# A nanobody against a head-tail adaptor protein

The surface this nanobody covers on its target, a head-tail adaptor protein, takes in a short helix, an acidic loop and several strands carrying both greasy and charged side chains.

Target sequence: MWSDVLYLLEEIESLDELNRPHYSYKETKVYANKISVKRSEFYQAQAAGFKPEKSFEIRTIEFDEDKHTKVKYKDVTYKILRSYEVNSEITEIVLTGLNNNHEQQ

Starting nanobody: QVQLVESGGGLVQPGGSLRLSCAASGFTSSGRGMGWFRQDPGKEREFVAALNQLFDLIAYADSVKGRFTISRDNAKNTLYLQMNNPKPEDTAVYYCARERLSIYLSREEEYRYWGQGTQVTVSS

The predicted pose of the binder on its target:
């Protein structure tokens, strides 16, 4: 248990000399338990137009739902579709892949 | 330090209009889901409307579709509910809420932060 590694990603905005925004990520390494995407979550997310791909348990104290909106796992970046505080120690997150090669298909 | 403050409630006549505001402060991200719920005394809290700009989602309860419009002014960090053609059954205390990171906008349990509520009364 707690054998998977995730990087919680916080987007950091900085401005250049012309006040143009530049974005980078602050990465926070955490240990996690990989869990199955629950059947109900899978159907509910798909009804909302999203495909859940992975789910993890992480420690609640390590997660800031205002800052962490993406996760890097095995060098792949995922969007967090949902976070749910199970209790004071455990938070579940549900991940989807990035669908952003540009808005053209 | 985190705060949601509703305003704009009051008495309105059926067929009129009213706009509710919710000022949000102490949050670092403006693109997360925010919504409106309402409750009569002794009844369960009911979903009204919500939006989440991070995922380009907007949702309305069936009972308010076509009459109410939710919107957000990101510069002012303020959520609005425009209530057109209100009916007596819309009488309730209206609560502004901000969700955890979630795509499930109509689920009350997905909302961590709540305002104090503002009373809307639709007279006959």
């Amino acid at each position: 248990m707690w054998s998977d590694v995730l990087y919680l990603l916080e987007e950091i905005e900085s401005l250049d000399e012309l006040n143009r925004p530049h974005y980078s990520y602050k990465e926070t390494k955490v240990y996690a338990n990989k869990i199955s995407v629950k059947r109900s979550e899978f159907y509910q997310a798909q009804a909302a137009g999203f495909k859940p791909e992975k789910s993890f348990e992480i420690r609640t104290i390590e997660f800031d739902e205002d800052k962490h909106t993406k996760v890097k796992y095995k060098d792949v970046t995922y969007k967090i579709l949902r976070s749910y505080e199970v209790n004071s120690e455990i938070t579940e997150i549900v991940l989807t892949g990035l669908n952003n090669n540009h808005e053209q298909q | 330090q985190v705060q949601l403050v509703e305003s704009g409630g009051g008495l309105v006549q059926p067929g009129g209009s009213l706009r509710l505001s919710c000022a949000a402060s102490g949050f670092t991200s403006s693109g997360r889901g925010m919504g409106w719920f309402r409750q009569d005394p002794g009844k369960e809290r009911e979903f009204v409307a919500a939006l989440n700009q991070l995922f380009d989602l907007i949702a309305y309860a069936d009972s308010v579709k076509g009459r109410f419009t939710i919107s957000r002014d990101n510069a002012k960090n303020t959520l609005y509910l425009q209530m057109n053609n209100p009916k007596p059954e819309d009488t309730a205390v209206y609560y502004c809420a901000r969700e955890r990171l979630s795509i499930y906008l109509s689920r009350e349990e997905e909302y961590r932060y709540w305002g104090q509520g503002t009373q809307v009364t639709v007279s006959s």

Numbering is sequential along each chain, with no antibody scheme applied. All structures and outcomes here come from computational predictions of the interface, and none is measured. Each step edits the best design so far, the parent.

## 1. Leucine 54 to glutamate

In CDR2, Leu54 only grazes the target's Thr69 and Lys79. With glutamate there the ranking is essentially unchanged, and the parent stays. Glu54 is just as peripheral and makes no salt bridge with the lysine.

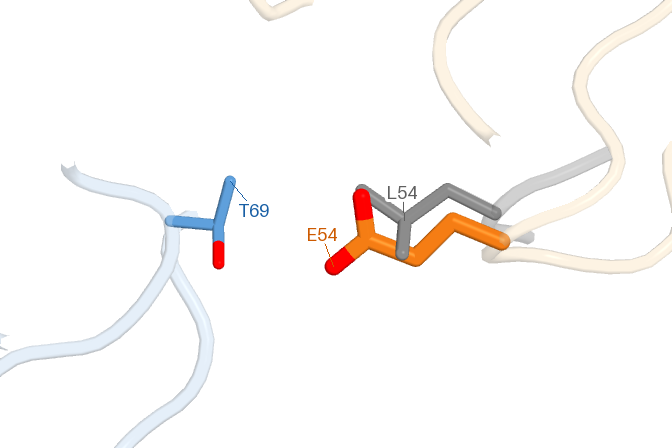
Leucine 54 to glutamate near target Thr69, with the old side chain gray, the new one orange and the target blue. Here and below, any dashes link polar atoms that lie close in one sampled model; the text follows the consensus of the predictions, so the two can differ.

## 2. Leucine 54 to proline, phenylalanine 55 to serine

Beside the peripheral Leu54, Phe55 lies against target Phe50, Lys79 and Leu81. The pair is predicted to diminish binding severely and is dropped. No reliable pose emerges. Serine may give up hydrophobic burial, proline may distort the loop, or both.

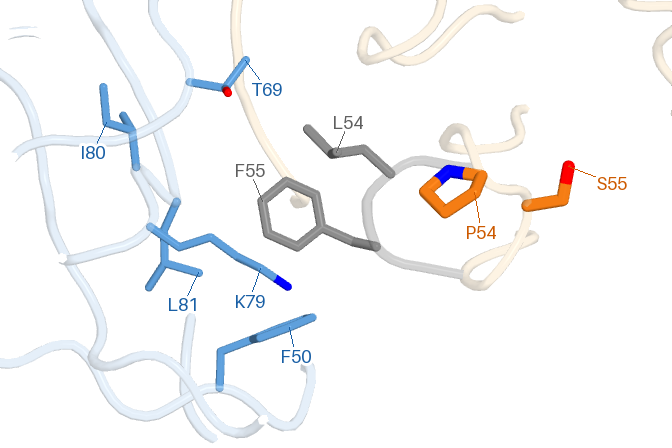
Leucine 54 to proline and phenylalanine 55 to serine, superposed on the parent's pose, with target Phe50, Lys79 and Leu81.

## 3. Phenylalanine 55 to isoleucine, tyrosine 113 to arginine

Phe55 again gives up its ring, while CDR3's Tyr113 only brushes target Glu65. This variant ranks lower, so the parent stands. Its placement is uncertain. Isoleucine may cover the target's Phe50 and Leu81 less well, but the two edits cannot be separated.

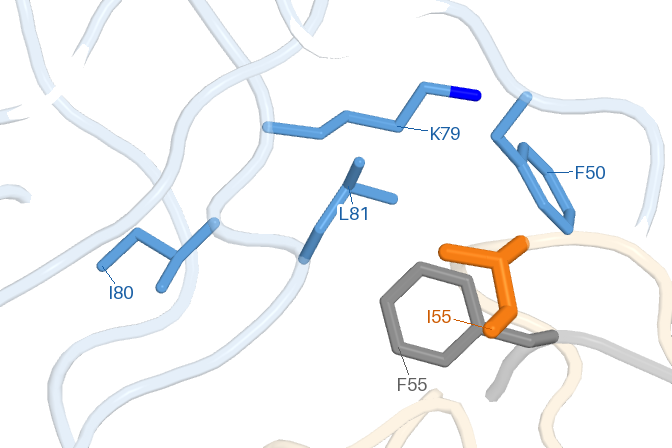
Phenylalanine 55 to isoleucine beside target Phe50, Lys79 and Leu81.

## 4. Leucine 57 to glycine

Leu57, also in CDR2, rests on target Phe50. The calculation disfavors glycine, which is discarded. With no dependable pose, I can only suggest that it uncovers the ring and loosens the binder's backbone.

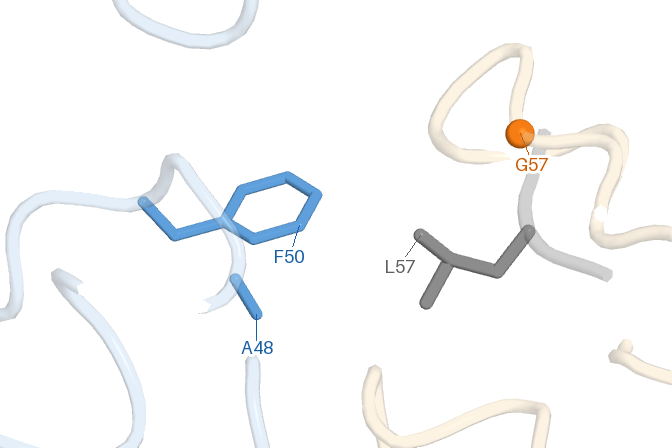
Leucine 57 to glycine near target Ala48 and Phe50.

## 5. Arginine 32 to phenylalanine

From CDR1, Arg32 lies along target Glu65 and Asp66 and hydrogen-bonds to their backbone. The edit makes little difference to the ranking and is not kept. Phe32 contacts both residues plus target Thr69, so packing may compensate for the lost hydrogen bonds.

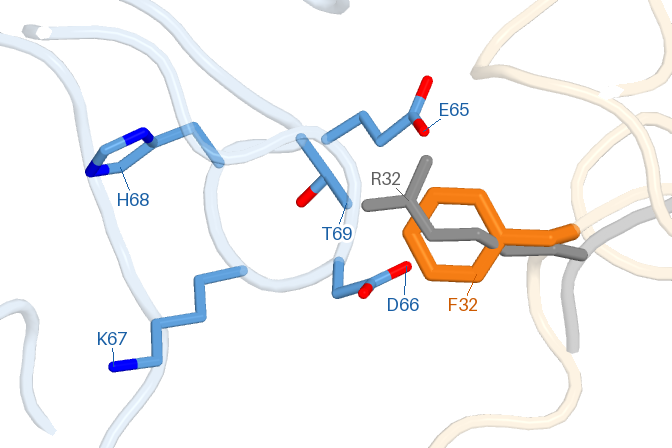
Arginine 32 to phenylalanine against the target stretch from Glu65 to Thr69.

## 6. Serine 30 to arginine, serine 102 to glycine

Ser30 in CDR1 has no consistent partner, and Ser102 in CDR3 skims target Leu81 and Arg82. Together the edits are predicted to boost binding, and both enter the parent.

Arg30 lies against target Glu11 and Tyr23, engaging the glutamate through a salt bridge and a backbone hydrogen bond. Gly102 takes over the main-chain bond to target Leu81 from the binder's Ile103. Meanwhile the binder's Arg100 gains a salt bridge with target Glu65, and its Leu101 loses a main-chain bond to target Ser83. This step alone cannot apportion the credit.

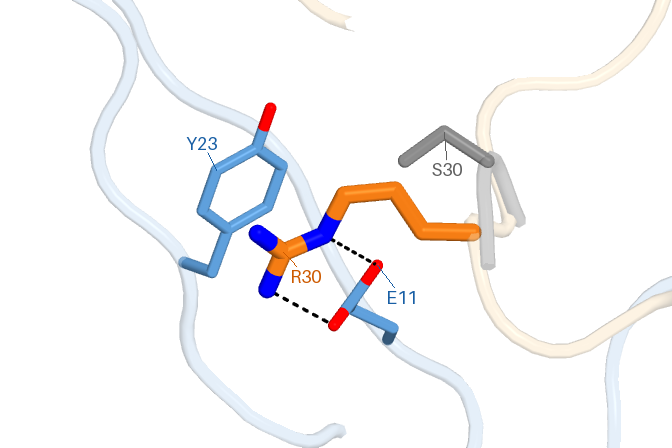
Serine 30 to arginine by target Glu11 and Tyr23, with the earlier binder superposed on the variant's pose.

## 7. Leucine 101 to isoleucine

CDR3's Leu101 sits among target Phe63, Ile80, Arg82 and Ser83. Isoleucine is favored by the calculation and carried forward. It trades the Ser83 contact for target Glu65 and Leu81, keeping the rest. The volume is the same, so branching closer to the backbone probably suits the site's shape.

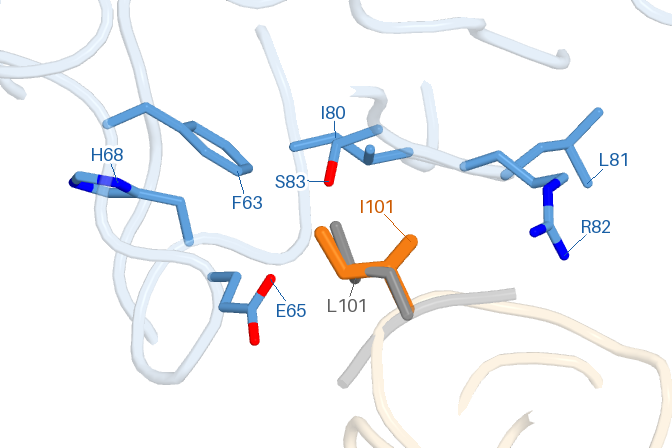
Leucine 101 to isoleucine among target Phe63, Glu65, Ile80, Leu81, Arg82 and Ser83.

## 8. Arginine 30 to serine

The binder's Arg30 pairs with target Glu11 and leans on Tyr23. Reverting it ranks lower, and arginine stays. Ser30 manages a backbone hydrogen bond to the glutamate but neither the salt bridge nor the packing. Since Gly102 remains, this isolates a contribution from the arginine, probably its charge and reach.

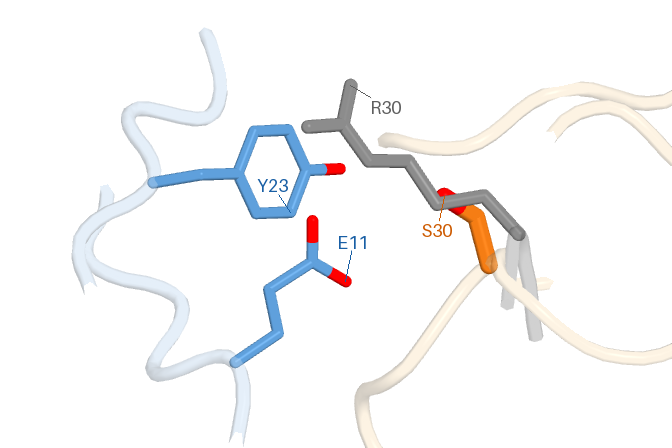
Arginine 30 to serine beside target Glu11 and Tyr23.

## 9. Arginine 98 to tyrosine

Arg98 in CDR3 forms a salt bridge with target Asp66. Tyrosine is predicted to diminish binding and is set aside. It hardly reaches the aspartate, and the binder's Tyr113 also loses its packing there. A neutral ring seems a poor substitute for the charge pair.

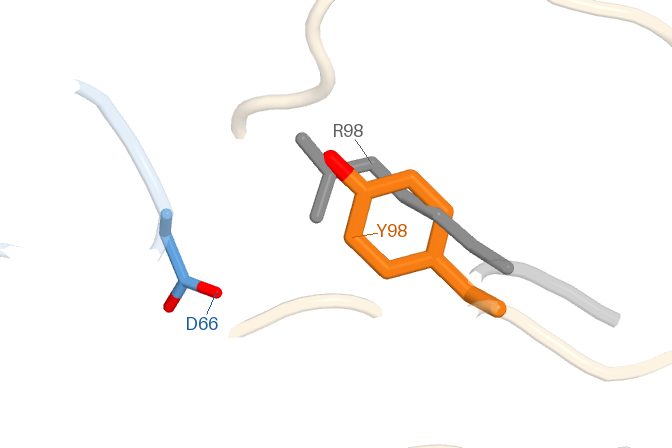
Arginine 98 to tyrosine near target Asp66.

## 10. Arginine 32 to histidine

In this parent, Arg32 hydrogen-bonds to the backbone of target Glu65 and His68. The histidine variant ranks higher and becomes the parent. His32 keeps the bond to Glu65 and settles against target Asp66. Since phenylalanine merely matched arginine, the advantage may lie in a compact ring that can both pack and hydrogen-bond.

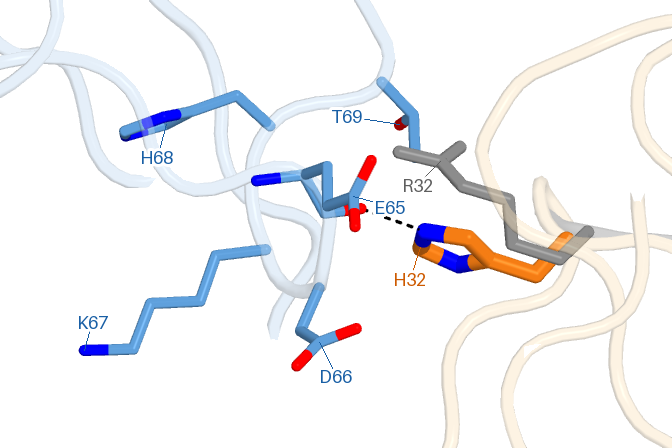
Arginine 32 to histidine along target Glu65, Asp66, Lys67, His68 and Thr69.

## 11. Arginine 112 to tyrosine

CDR3's Arg112 makes a salt bridge with target Glu65. The calculation strongly disfavors tyrosine, and the parent is retained. Tyr112 scarcely meets the glutamate, and no other contact changes, which points to the lost charge pair.

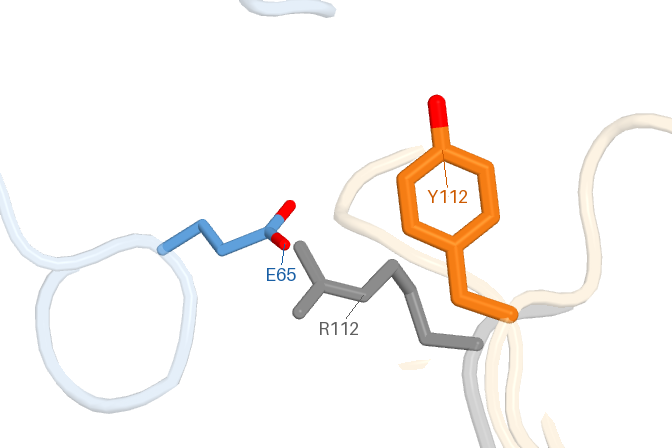
Arginine 112 to tyrosine near target Glu65.

## 12. Isoleucine 103 to phenylalanine

The binder's Ile103 nestles among target Ala45, Ala48, Phe50 and Leu81. Phenylalanine ranks lower and is not adopted. It touches the same residues, but next door Tyr104 swaps its hydrogen bond to the backbone of target Ala45 for one to Gln44, and the binder's Arg107 loses its own bond to Gln44. The larger ring may be nudging CDR3 along the helix.

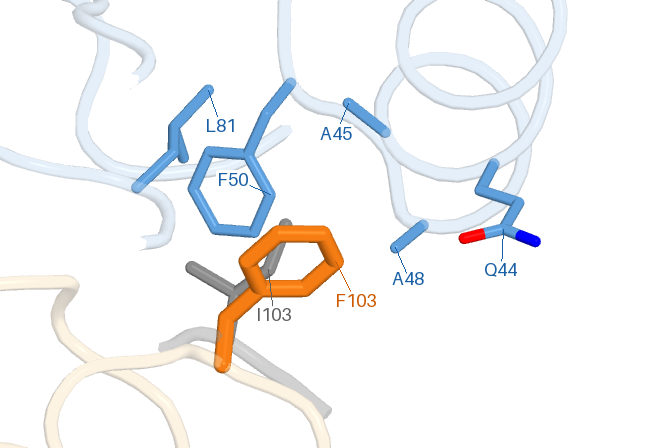
Isoleucine 103 to phenylalanine among target Gln44, Ala45, Ala48, Phe50 and Leu81.

## 13. Leucine 54 to glutamine

The binder's Leu54 now rests against target Lys79. Glutamine leaves predicted binding about level, so leucine remains. Gln54 hydrogen-bonds to target Thr69 and Lys79 and packs against Lys70 and Lys79. These additions bring no evident gain, perhaps because bonds at the rim largely replace bonds to water.

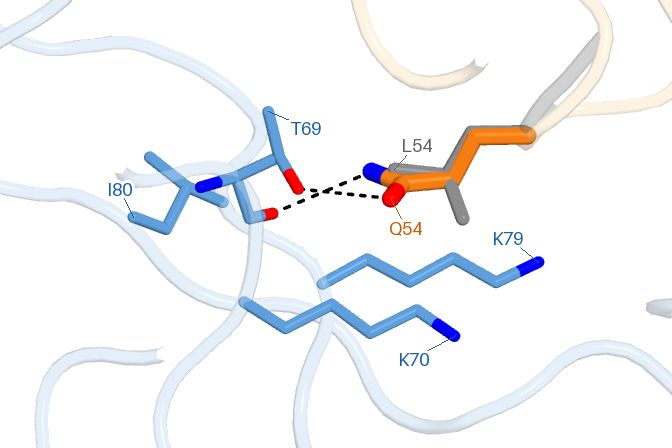
Leucine 54 to glutamine beside target Thr69, Lys70, Lys79 and Ile80.

## 14. Arginine 112 to lysine

The binder's Arg112 is still paired with target Glu65. The calculation rates lysine about the same, and the parent is unchanged. Lys112 forms salt bridges with both Glu65 and Asp66 of the target. Set beside the tyrosine result, this suggests that positive charge matters more than which side chain carries it.

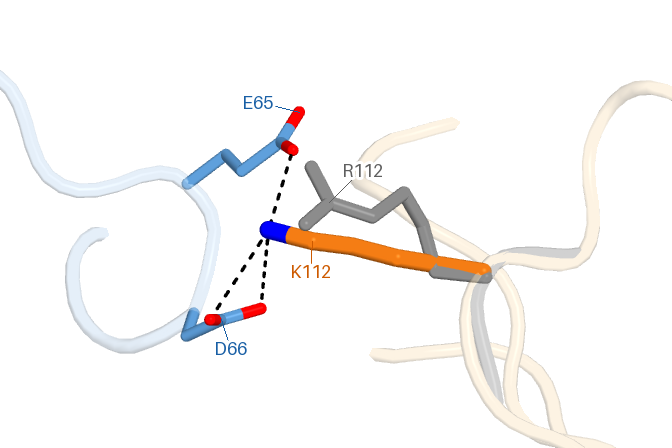
Arginine 112 to lysine by target Glu65 and Asp66.

## 15. Arginine 98 to asparagine, tyrosine 104 to valine

In CDR3, Arg98 pairs with target Asp66, while Tyr104 lies on target Gln44 and hydrogen-bonds to the backbone of Ala45. The combination ranks far lower and is dropped. Asn98 finds no lasting contact, and Val104 keeps only the Gln44 packing. The missing salt bridge probably contributes, as in step 9, but valine's share is unknown.

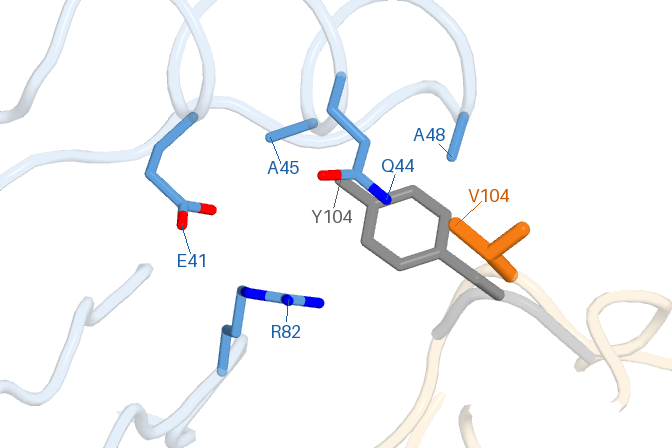
Tyrosine 104 to valine beside target Glu41, Gln44, Ala45, Ala48 and Arg82.

## 16. Arginine 30 to serine

The reversion recurs, now with His32 in the binder, where Arg30 holds target Glu11 and lies against Tyr23. It is disfavored here too, and arginine is kept. Ser30 makes only glancing contact with the glutamate, supporting the case for a long, basic side chain.

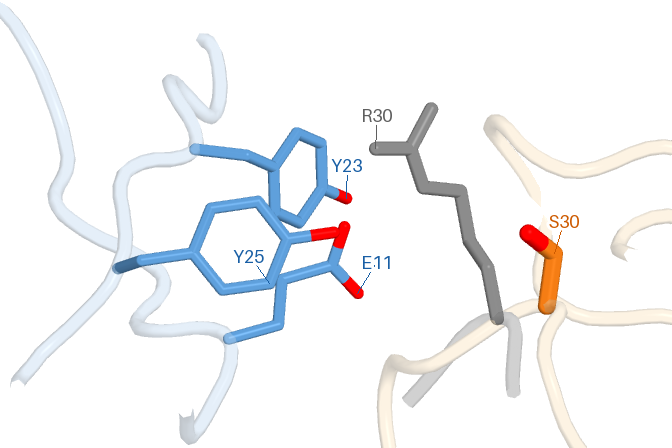
Arginine 30 to serine near target Glu11, Tyr23 and Tyr25.

## 17. Serine 29 to tyrosine, tyrosine 113 to leucine

Ser29 in CDR1 grazes target Glu11 and Thr69, and Tyr113 in CDR3 both hydrogen-bonds to and packs against target Asp66. The pair is predicted to diminish binding sharply and is discarded. Neither new residue holds a steady contact, and the binder's Arg30 loses its backbone bond to target Glu11. Leucine's lack of a hydroxyl and tyrosine's bulk in CDR1 are both plausible causes.

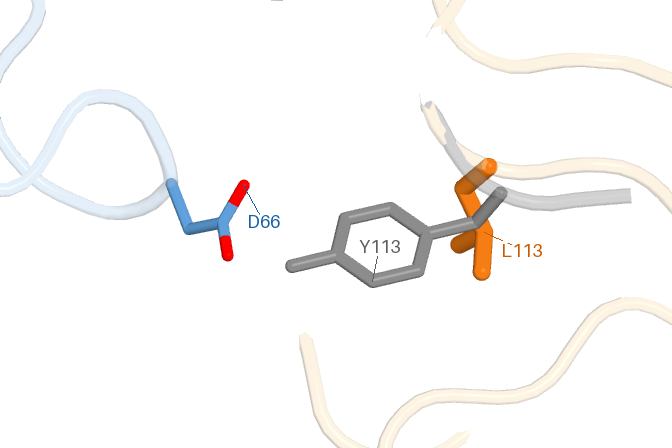
Tyrosine 113 to leucine near target Asp66.

## What this target wants

The best design is the step 10 variant, carrying Arg30, His32, Ile101 and Gly102. It ranks far above the start, and its interface is confidently predicted.

Final nanobody: QVQLVESGGGLVQPGGSLRLSCAASGFTSRGHGMGWFRQDPGKEREFVAALNQLFDLIAYADSVKGRFTISRDNAKNTLYLQMNNPKPEDTAVYYCARERIGIYLSREEEYRYWGQGTQVTVSS

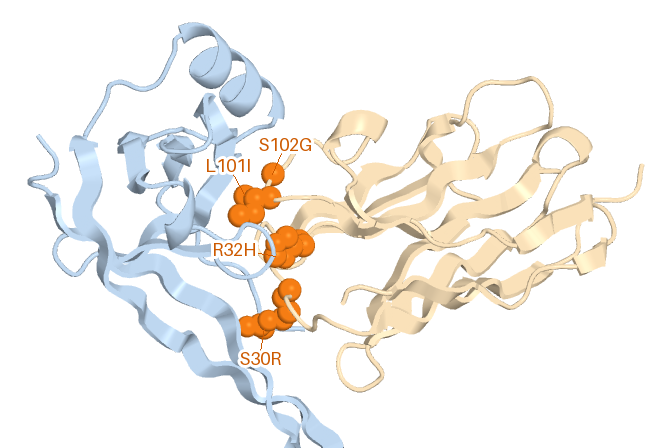
The final complex, with the target pale blue, the binder pale orange and side chains that differ from the start as orange spheres.

The predictions favor positive charge opposite the target's acids: binder Arg30 at Glu11, Arg98 at Asp66, and arginine or lysine at 112 facing Glu65. Along that acidic loop, they also prefer a small, hydrogen-bonding ring at binder position 32.

On the greasy surface around target Phe50, Ile80 and Leu81, they favor isoleucine at binder positions 101 and 103, with Leu57 retained. The binder's Phe55, Tyr104 and Tyr113 look worth keeping and Gly102 is compatible, though each was only edited alongside another position. Binder position 54 accepts leucine, glutamate or glutamine about equally.

The calculations argue against neutralizing those salt bridges, stripping the binder's hydrophobic cover from target Phe50, or putting a bulky ring at binder position 103.